User: How can a small helical binder grip a site where exposed hydrophobic side chains lie among charged ones, next to a glycine-ended tail? The target is a MoaD/ThiS family protein from Actinomycetota.

Target sequence: MARVSVKLPVGMTTADGRREVECDAATVGEALEQAVVVEPRLKPRIFRDDGRMWAGVFLNGRNINAREGLATVLEDGDTMKVVPPISGG

Starting minibinder, the first parent: SPEIRRKAEDYVEEAKQLIEMNGGEIVYIIIRHLLAGYLEELANEPNPAPEIFRLLREVRRVKSPEELEKYLKKYENDKYVKLFLEGMQ

Predicted complex (target, then binder):
């Protein structure tokens, strides 16, 4: 388990005005699932109805596609960014 | 304003991430989209400067890379557009 920050897409803030959510997770995929629990509006921005991810995800400024994707292991203090596709959905 | 600068920086970050995800062929679409989103967020603040509505209206009319270049050159010294452009460098 690592404590990480998941930065929200531009134009989205939490109810208390934050632009990120804190998660405790072992992998990128787990962090995204927890971020969706905290901020449900993220779910359609990250996942299609069939469960496929269509958003980009950056870990410490680097696309997770260059690593192990959703299985990428997290460390304490890691910062993730969710980047929805331009088509809006 | 430090708040407006932060908003510009967030939109620029997401623009750069989208450009990385999508390659260079659609760069003008990405820049137009994120610049418009940034201006729209400013327009939705309480008591927005009237010029923001003109900037937003005009960027929404951009339909080509050439029109985007003309828009950016026209407004390169504008207070709000300049913050976005500085982040893109």
């Amino acid at each position: 388990m690592a404590r990480v920050s998941v930065k929200l897409p531009v134009g989205m803030t939490t109810a208390d005005g934050r632009r990120e959510v804190e998660c405790d997770a072992a992998t990128v995929g787990e962090a995204l699932e927890q971020a969706v629990v905290v901020e449900p509006r993220l779910k359609p921005r990250i996942f299609r109805d069939d469960g496929r991810m269509w958003a980009g995800v950056f870990l410490n400024g680097r696309n997770i596609n260059a690593r192990e994707g959703l299985a990428t292991v997290l460390e304490d203090g890691d910062t993730m960014k969710v980047v929805p596709p331009i088509s809006g959905g | 304003s430090p708040e407006i600068r932060r908003k510009a920086e967030d939109y620029v970050e997401e623009a750069k991430q989208l450009i990385e995800m999508n390659g260079g062929e659609i760069v003008y679409i990405i820049i137009r989209h994120l610049l418009a989103g940034y201006l729209e967020e400013l327009a939705n603040e309480p008591n927005p400067a009237p010029e923001i509505f003109r900037l937003l209206r005009e960027v929404r009319r951009v339909k080509s890379p050439e029109e985007l270049e003309k828009y950016l050159k026209k407004y390169e010294n504008d207070k709000y557009v300049k913050l976005f452009l500085e982040g893109m460098q």

Reply: It has to bury nonpolar surface without stranding charges. All structures and binding effects here are computed, not measured.

User: Any predicted binding penalty from Y11T/E20R/E41Q?

Reply: Yes, a large one, with no reliable pose. In the parent, Tyr11 rests on target Val10, Glu20 lies against target Phe58, and Glu41 grazes target Gly11. Smaller threonine may cover Val10 poorly, but the swaps can't be separated.

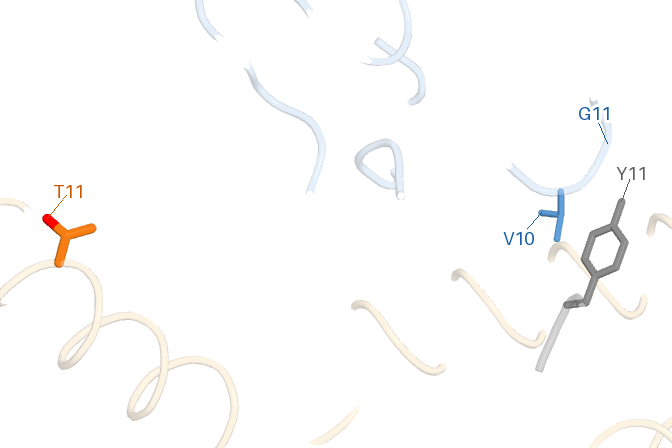
Y11T overlaid on the parent's pose near target Val10 and Gly11, with old side chains gray, new ones orange and target residues blue. Dashes in these pictures mark polar contacts in a single prediction; the text follows the consensus of the predictions, so the two can differ.

User: Could Y11F/L18F/M21T boost binding?

Reply: No, predicted binding falls sharply, and placement is uncertain. Phe11 drops a hydroxyl, Phe18 adds bulk beside target Val83 and Ile86, and threonine probably can't match Met21's reach across target Gly56, Phe58 and Val83.

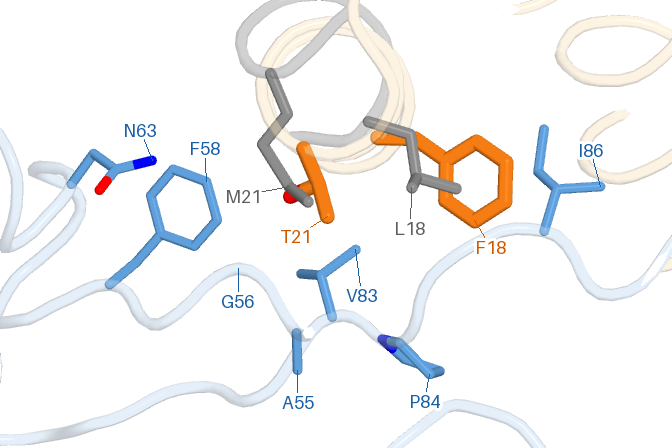
M21T and L18F near target Gly56, Phe58, Val83 and Ile86.

User: Before I order L18I/M21Y/L34H, does it hurt binding?

Reply: Yes, modelled binding suffers badly, without a dependable pose. Branched isoleucine and rigid tyrosine may fit poorly where Leu18 and flexible Met21 meet target Val83. His34 adds polarity where leucine brushes target Val10.

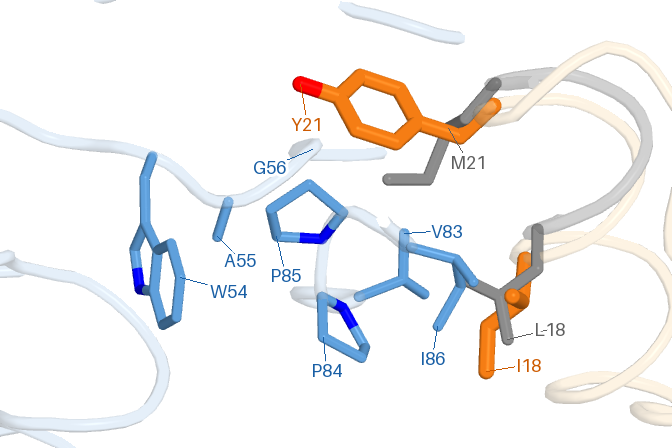
M21Y and L18I near target Gly56, Val83 and Ile86.

User: Does Y11F/E14D/E41H strengthen the hold?

Reply: No, the predicted hold is far weaker and the pose unresolved. Binder Glu14 touches target Val10, hydrogen-bonds to its backbone and forms a salt bridge with target Lys81. Aspartate may be too short for all three, though the other swaps could contribute.

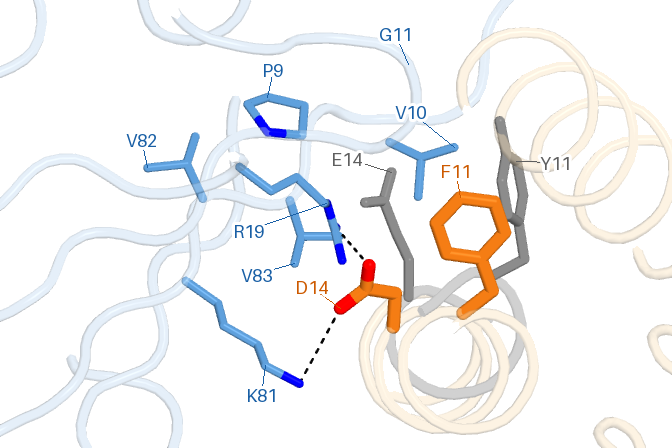
E14D and Y11F near target Val10 and Lys81.

User: What's D10N/E13Y/E14R likely to do?

Reply: Greatly diminish predicted binding, leaving no trustworthy pose. It removes three acids that pair with target bases: Asp10 with Lys7 and Arg19, Glu13 with Lys7, and Glu14 with Lys81. Arg14 probably adds repulsion.

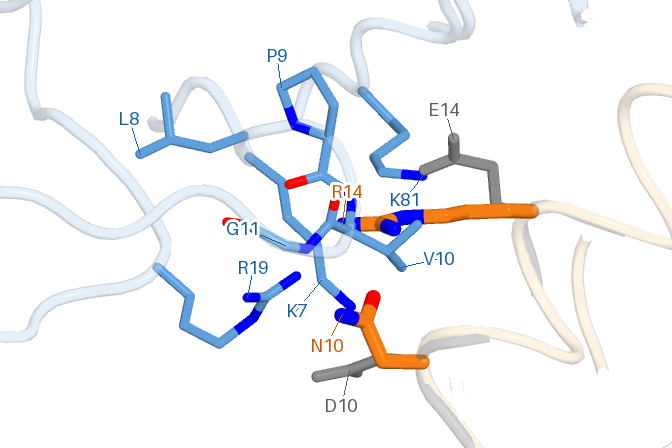
E14R and D10N overlaid on the parent's pose near target Lys7, Arg19 and Lys81.

User: Is E13Y alone a downgrade?

Reply: Yes, a predicted downgrade. The salt bridge to target Lys7 gives way to a glancing contact with target Gly61, and binder Gln17 loses its hydrogen bond to target Lys81. An acid seems to suit this spot in the first helix better than a ring.

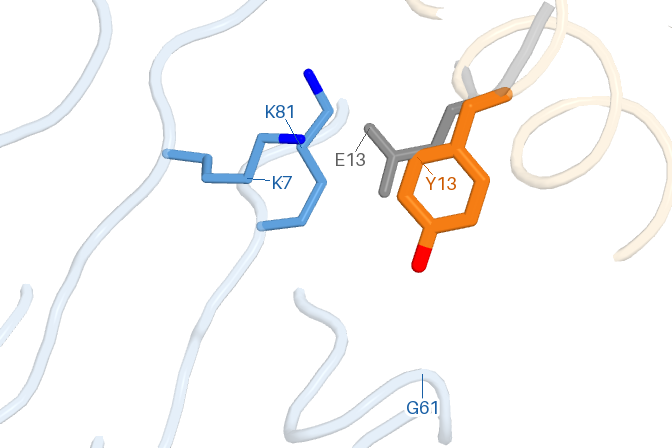
E13Y near target Lys7, Gly61 and Lys81.

User: Any penalty from E13F/L18F/E20A?

Reply: Yes, a heavy predicted one, with no settled pose. Phe13 can't pair with target Lys7, Phe18 may crowd target Val83 and Ile86, and Ala20 offers target Phe58 less surface than glutamate does.

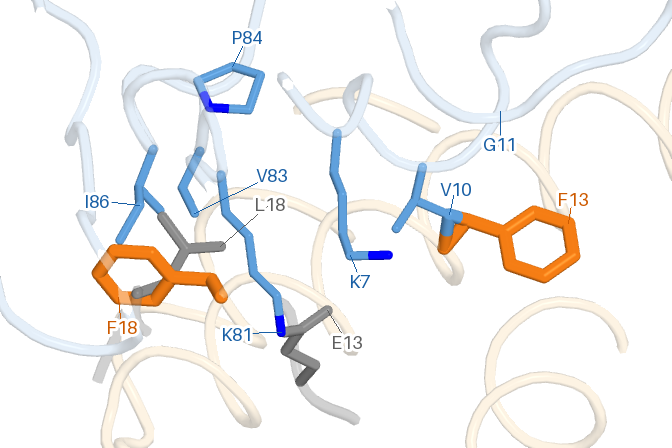
L18F and E13F near target Lys7, Val83 and Ile86.

User: Could E9R/L18S/I26R boost binding?

Reply: Yes, predicted binding rises greatly, and this becomes the parent. Ser18 only skims target Val83 and Ile86, where leucine sat snugly. Arg26, in a binder loop, now brushes target Ile86 and Gly89, while position 9 still makes no lasting contact. Binder Arg6 settles against target Arg19, and Gln17 loses its hydrogen bond to target Lys81.

These contacts hardly explain so large a gain. Added positive charge near the tail's terminal carboxylate might help, but no swap is isolated.

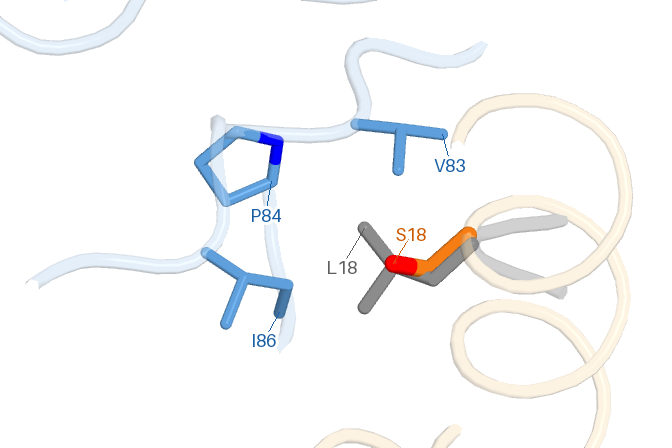
L18S near target Val83, Pro84 and Ile86.

User: Before I order E14Q/E20M/L34H, does it hurt?

Reply: Yes, predicted binding suffers severely, and no clear pose emerges. Glutamine keeps Glu14's length but lacks its charge for target Lys81. Met20 near target Phe58 or polar His34 near target Val10 could also be responsible.

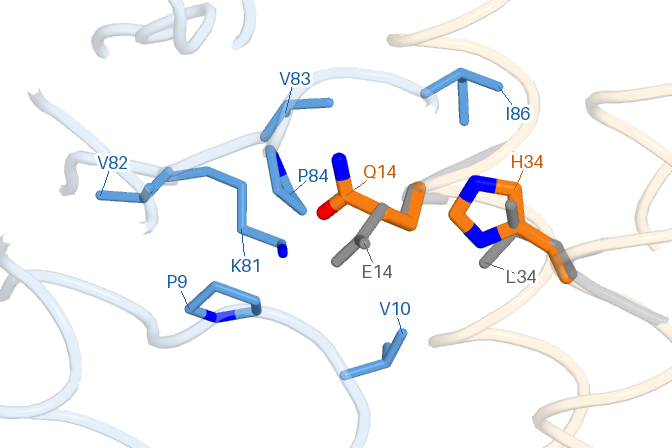
E14Q and L34H overlaid on the parent's pose near target Val10, Lys81 and Ile86.

User: Does R6K/E14R/E41K strengthen the hold?

Reply: No, modelled binding is much weaker and placement unreliable. Lys6 stays positive near target Arg19, but the other swaps reverse charges. Arg14 would face target Lys81, plausibly turning attraction into repulsion.

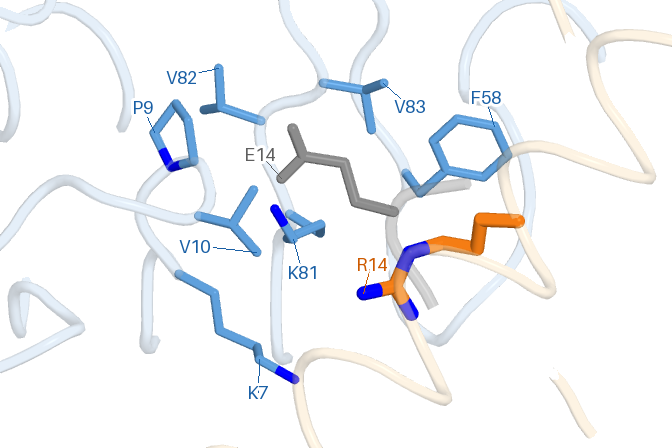
E14R overlaid on the parent's pose near target Lys7, Val10 and Lys81.

User: What's E25R likely to do?

Reply: Enhance predicted binding, so this mutant is the new parent. Neither glutamate nor arginine at this loop position steadily touches the target, so contacts don't explain it. Longer-range electrostatics or loop shape might.

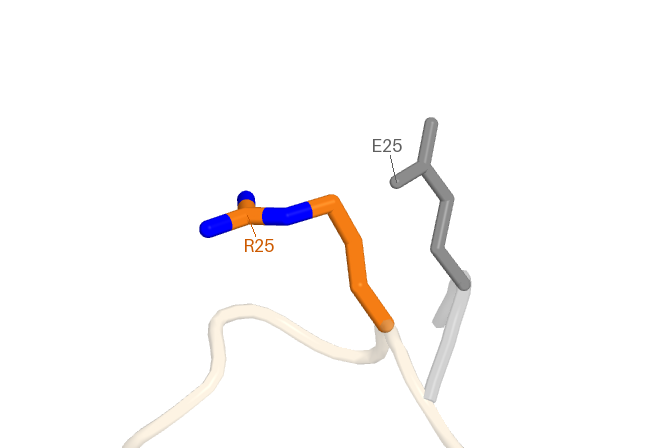
E25R, with no target residue close enough to draw.

User: Should Q17L/L34Y/E69D count as a downgrade?

Reply: No, a predicted upgrade, and it takes over as parent. Leu17 keeps glutamine's contacts with target Phe58 and Val83 and adds Lys81. On the second helix, Tyr34 presses against target Val10 and Ile86, which leucine only grazes. Position 69 stays clear of the target.

Binder Glu14 also gains contact with target Pro9 and Val83, while Glu20 leaves target Phe58. Fuller burial of hydrophobic surface probably helps, though the credit can't be divided.

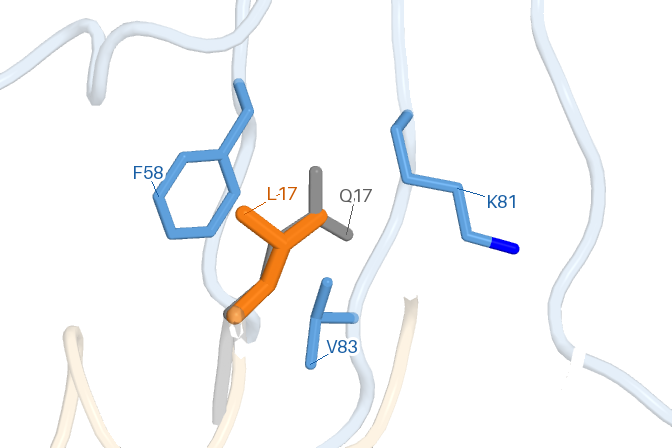
Q17L near target Phe58, Lys81 and Val83.

User: Any penalty from R6K/Y11W/I30T?

Reply: None predicted, and no bonus either, so the parent stays. Trp11 keeps tyrosine's contact with target Val10 and adds Gly11, and Thr30, like isoleucine, meets target Ile86. Lys6 lets go of target Arg19, whose salt bridge shifts from binder Asp10 to Glu41, with binder Lys7 now nearby. Gains and losses may cancel.

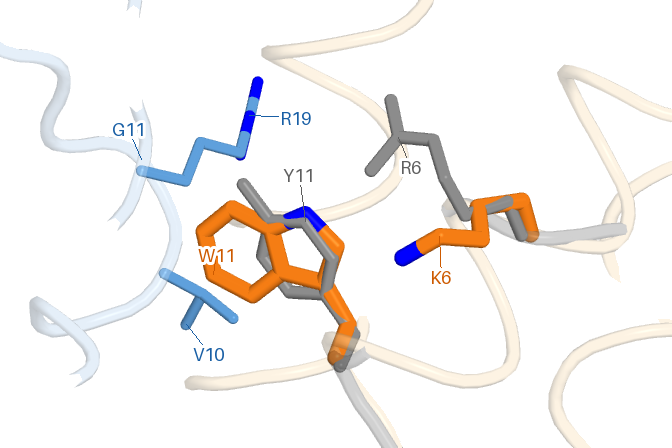
Y11W and R6K near target Val10, Gly11 and Arg19.

User: Could I29L boost binding?

Reply: No, predicted binding stays about level, so it isn't kept. A light touch on target Ile86 and Gly88 moves to Gly89, and binder Ile30 slips off Ile86. This edge seems to accept either isomer.

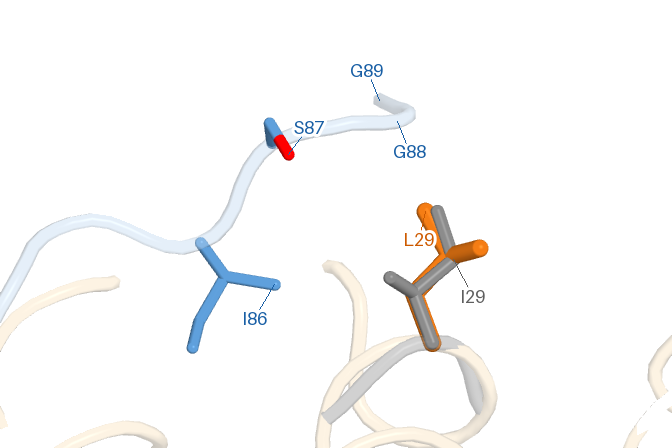
I29L beside the target's tail, Ile86 to Gly89.

User: Before I order L17Q/I30V/H33W, does it hurt?

Reply: Yes, predicted binding suffers greatly, and the binder docks differently. Gln17 loses leucine's contacts, and positions 30 and 33 leave target Ile86. Val30 meets target Pro84, while Trp33 hydrogen-bonds to the backbone of target Arg45 and Trp54 and lies across Trp54, Ala55 and Val82 through Pro85. Those new contacts apparently can't replace the original arrangement.

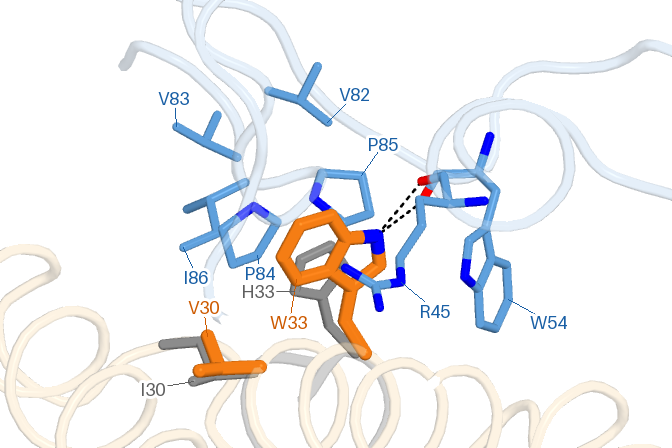
H33W and I30V, with the parent overlaid on the new pose, near target Arg45, Trp54 and Pro84.

User: Does R6E/Y11L/R26D strengthen the hold?

Reply: No, modelled binding gets weaker. In this parent Arg26 hydrogen-bonds to the backbone of target Ile86; aspartate is shorter, lacks a side-chain donor and loses contact. Leu11 still meets target Val10. Glu6 leaves target Arg19, which pairs with binder Glu41 and nears binder Lys7. Losing the tail bond is a plausible cause, though not isolated.

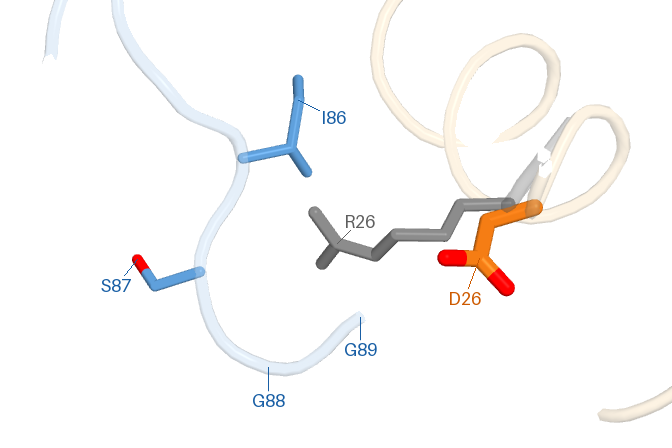
R26D beside the target's tail, Ile86 to Gly89.

User: What's R6K/E14I/H33K likely to do?

Reply: Diminish predicted binding drastically, with no credible pose. Isoleucine can supply neither Glu14's hydrogen bond to target Val10 nor its salt bridge to Lys81, and Lys33 replaces a ring resting on target Ile86. Lys6, tolerated in an earlier combination, seems less suspect.

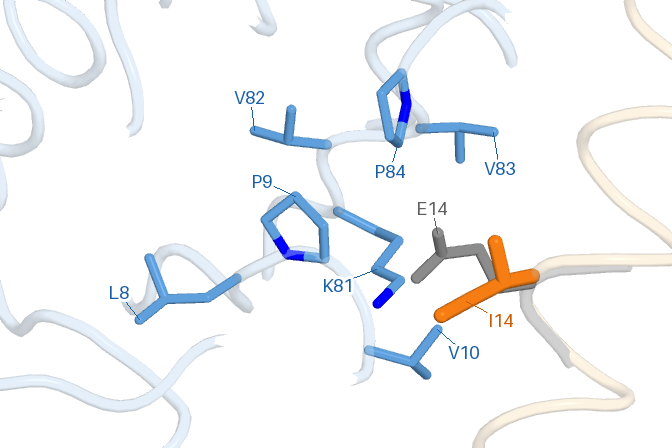
E14I overlaid on the parent's pose near target Pro9, Val10, Lys81 and Val83.

User: Which design comes out best, and what does this target want?

Reply: The best carries E9R/Q17L/L18S/E25R/I26R/L34Y/E69D. It is predicted to bind far better than the start, with a confidently modelled interface.

Final sequence: SPEIRRKARDYVEEAKLSIEMNGGRRVYIIIRHYLAGYLEELANEPNPAPEIFRLLREVRRVKSPEELDKYLKKYENDKYVKLFLEGMQ

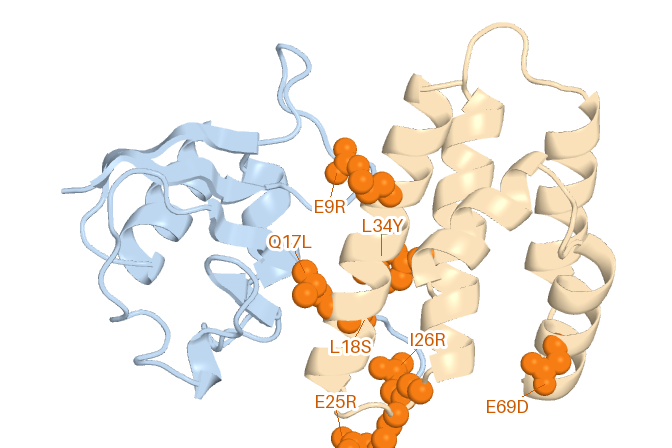
The final complex, target pale blue and binder pale orange, with side chains changed from the start as orange spheres.

The predictions favor acids on the first helix facing the target's bases: Asp10 for Arg19, Glu13 for Lys7, and Glu14 for Lys81 and the Val10 backbone. Every mutant replacing Glu14 fares far worse, though always alongside other swaps.

They also favor covering the target's hydrophobic patch, with Leu17 on Phe58 and Val83, Met21 on Gly56 and Val83, an aromatic at binder position 11 on Val10, and Ile30, His33 and Tyr34 around Ile86. In the binder loop, Arg26 bonds to the tail's backbone, and Arg25 helps without steady contact.

They disfavor aromatics at binder position 13 and, less certainly since these swaps come in groups, bulk at 18, an acid at 26, and replacing Met21 or His33.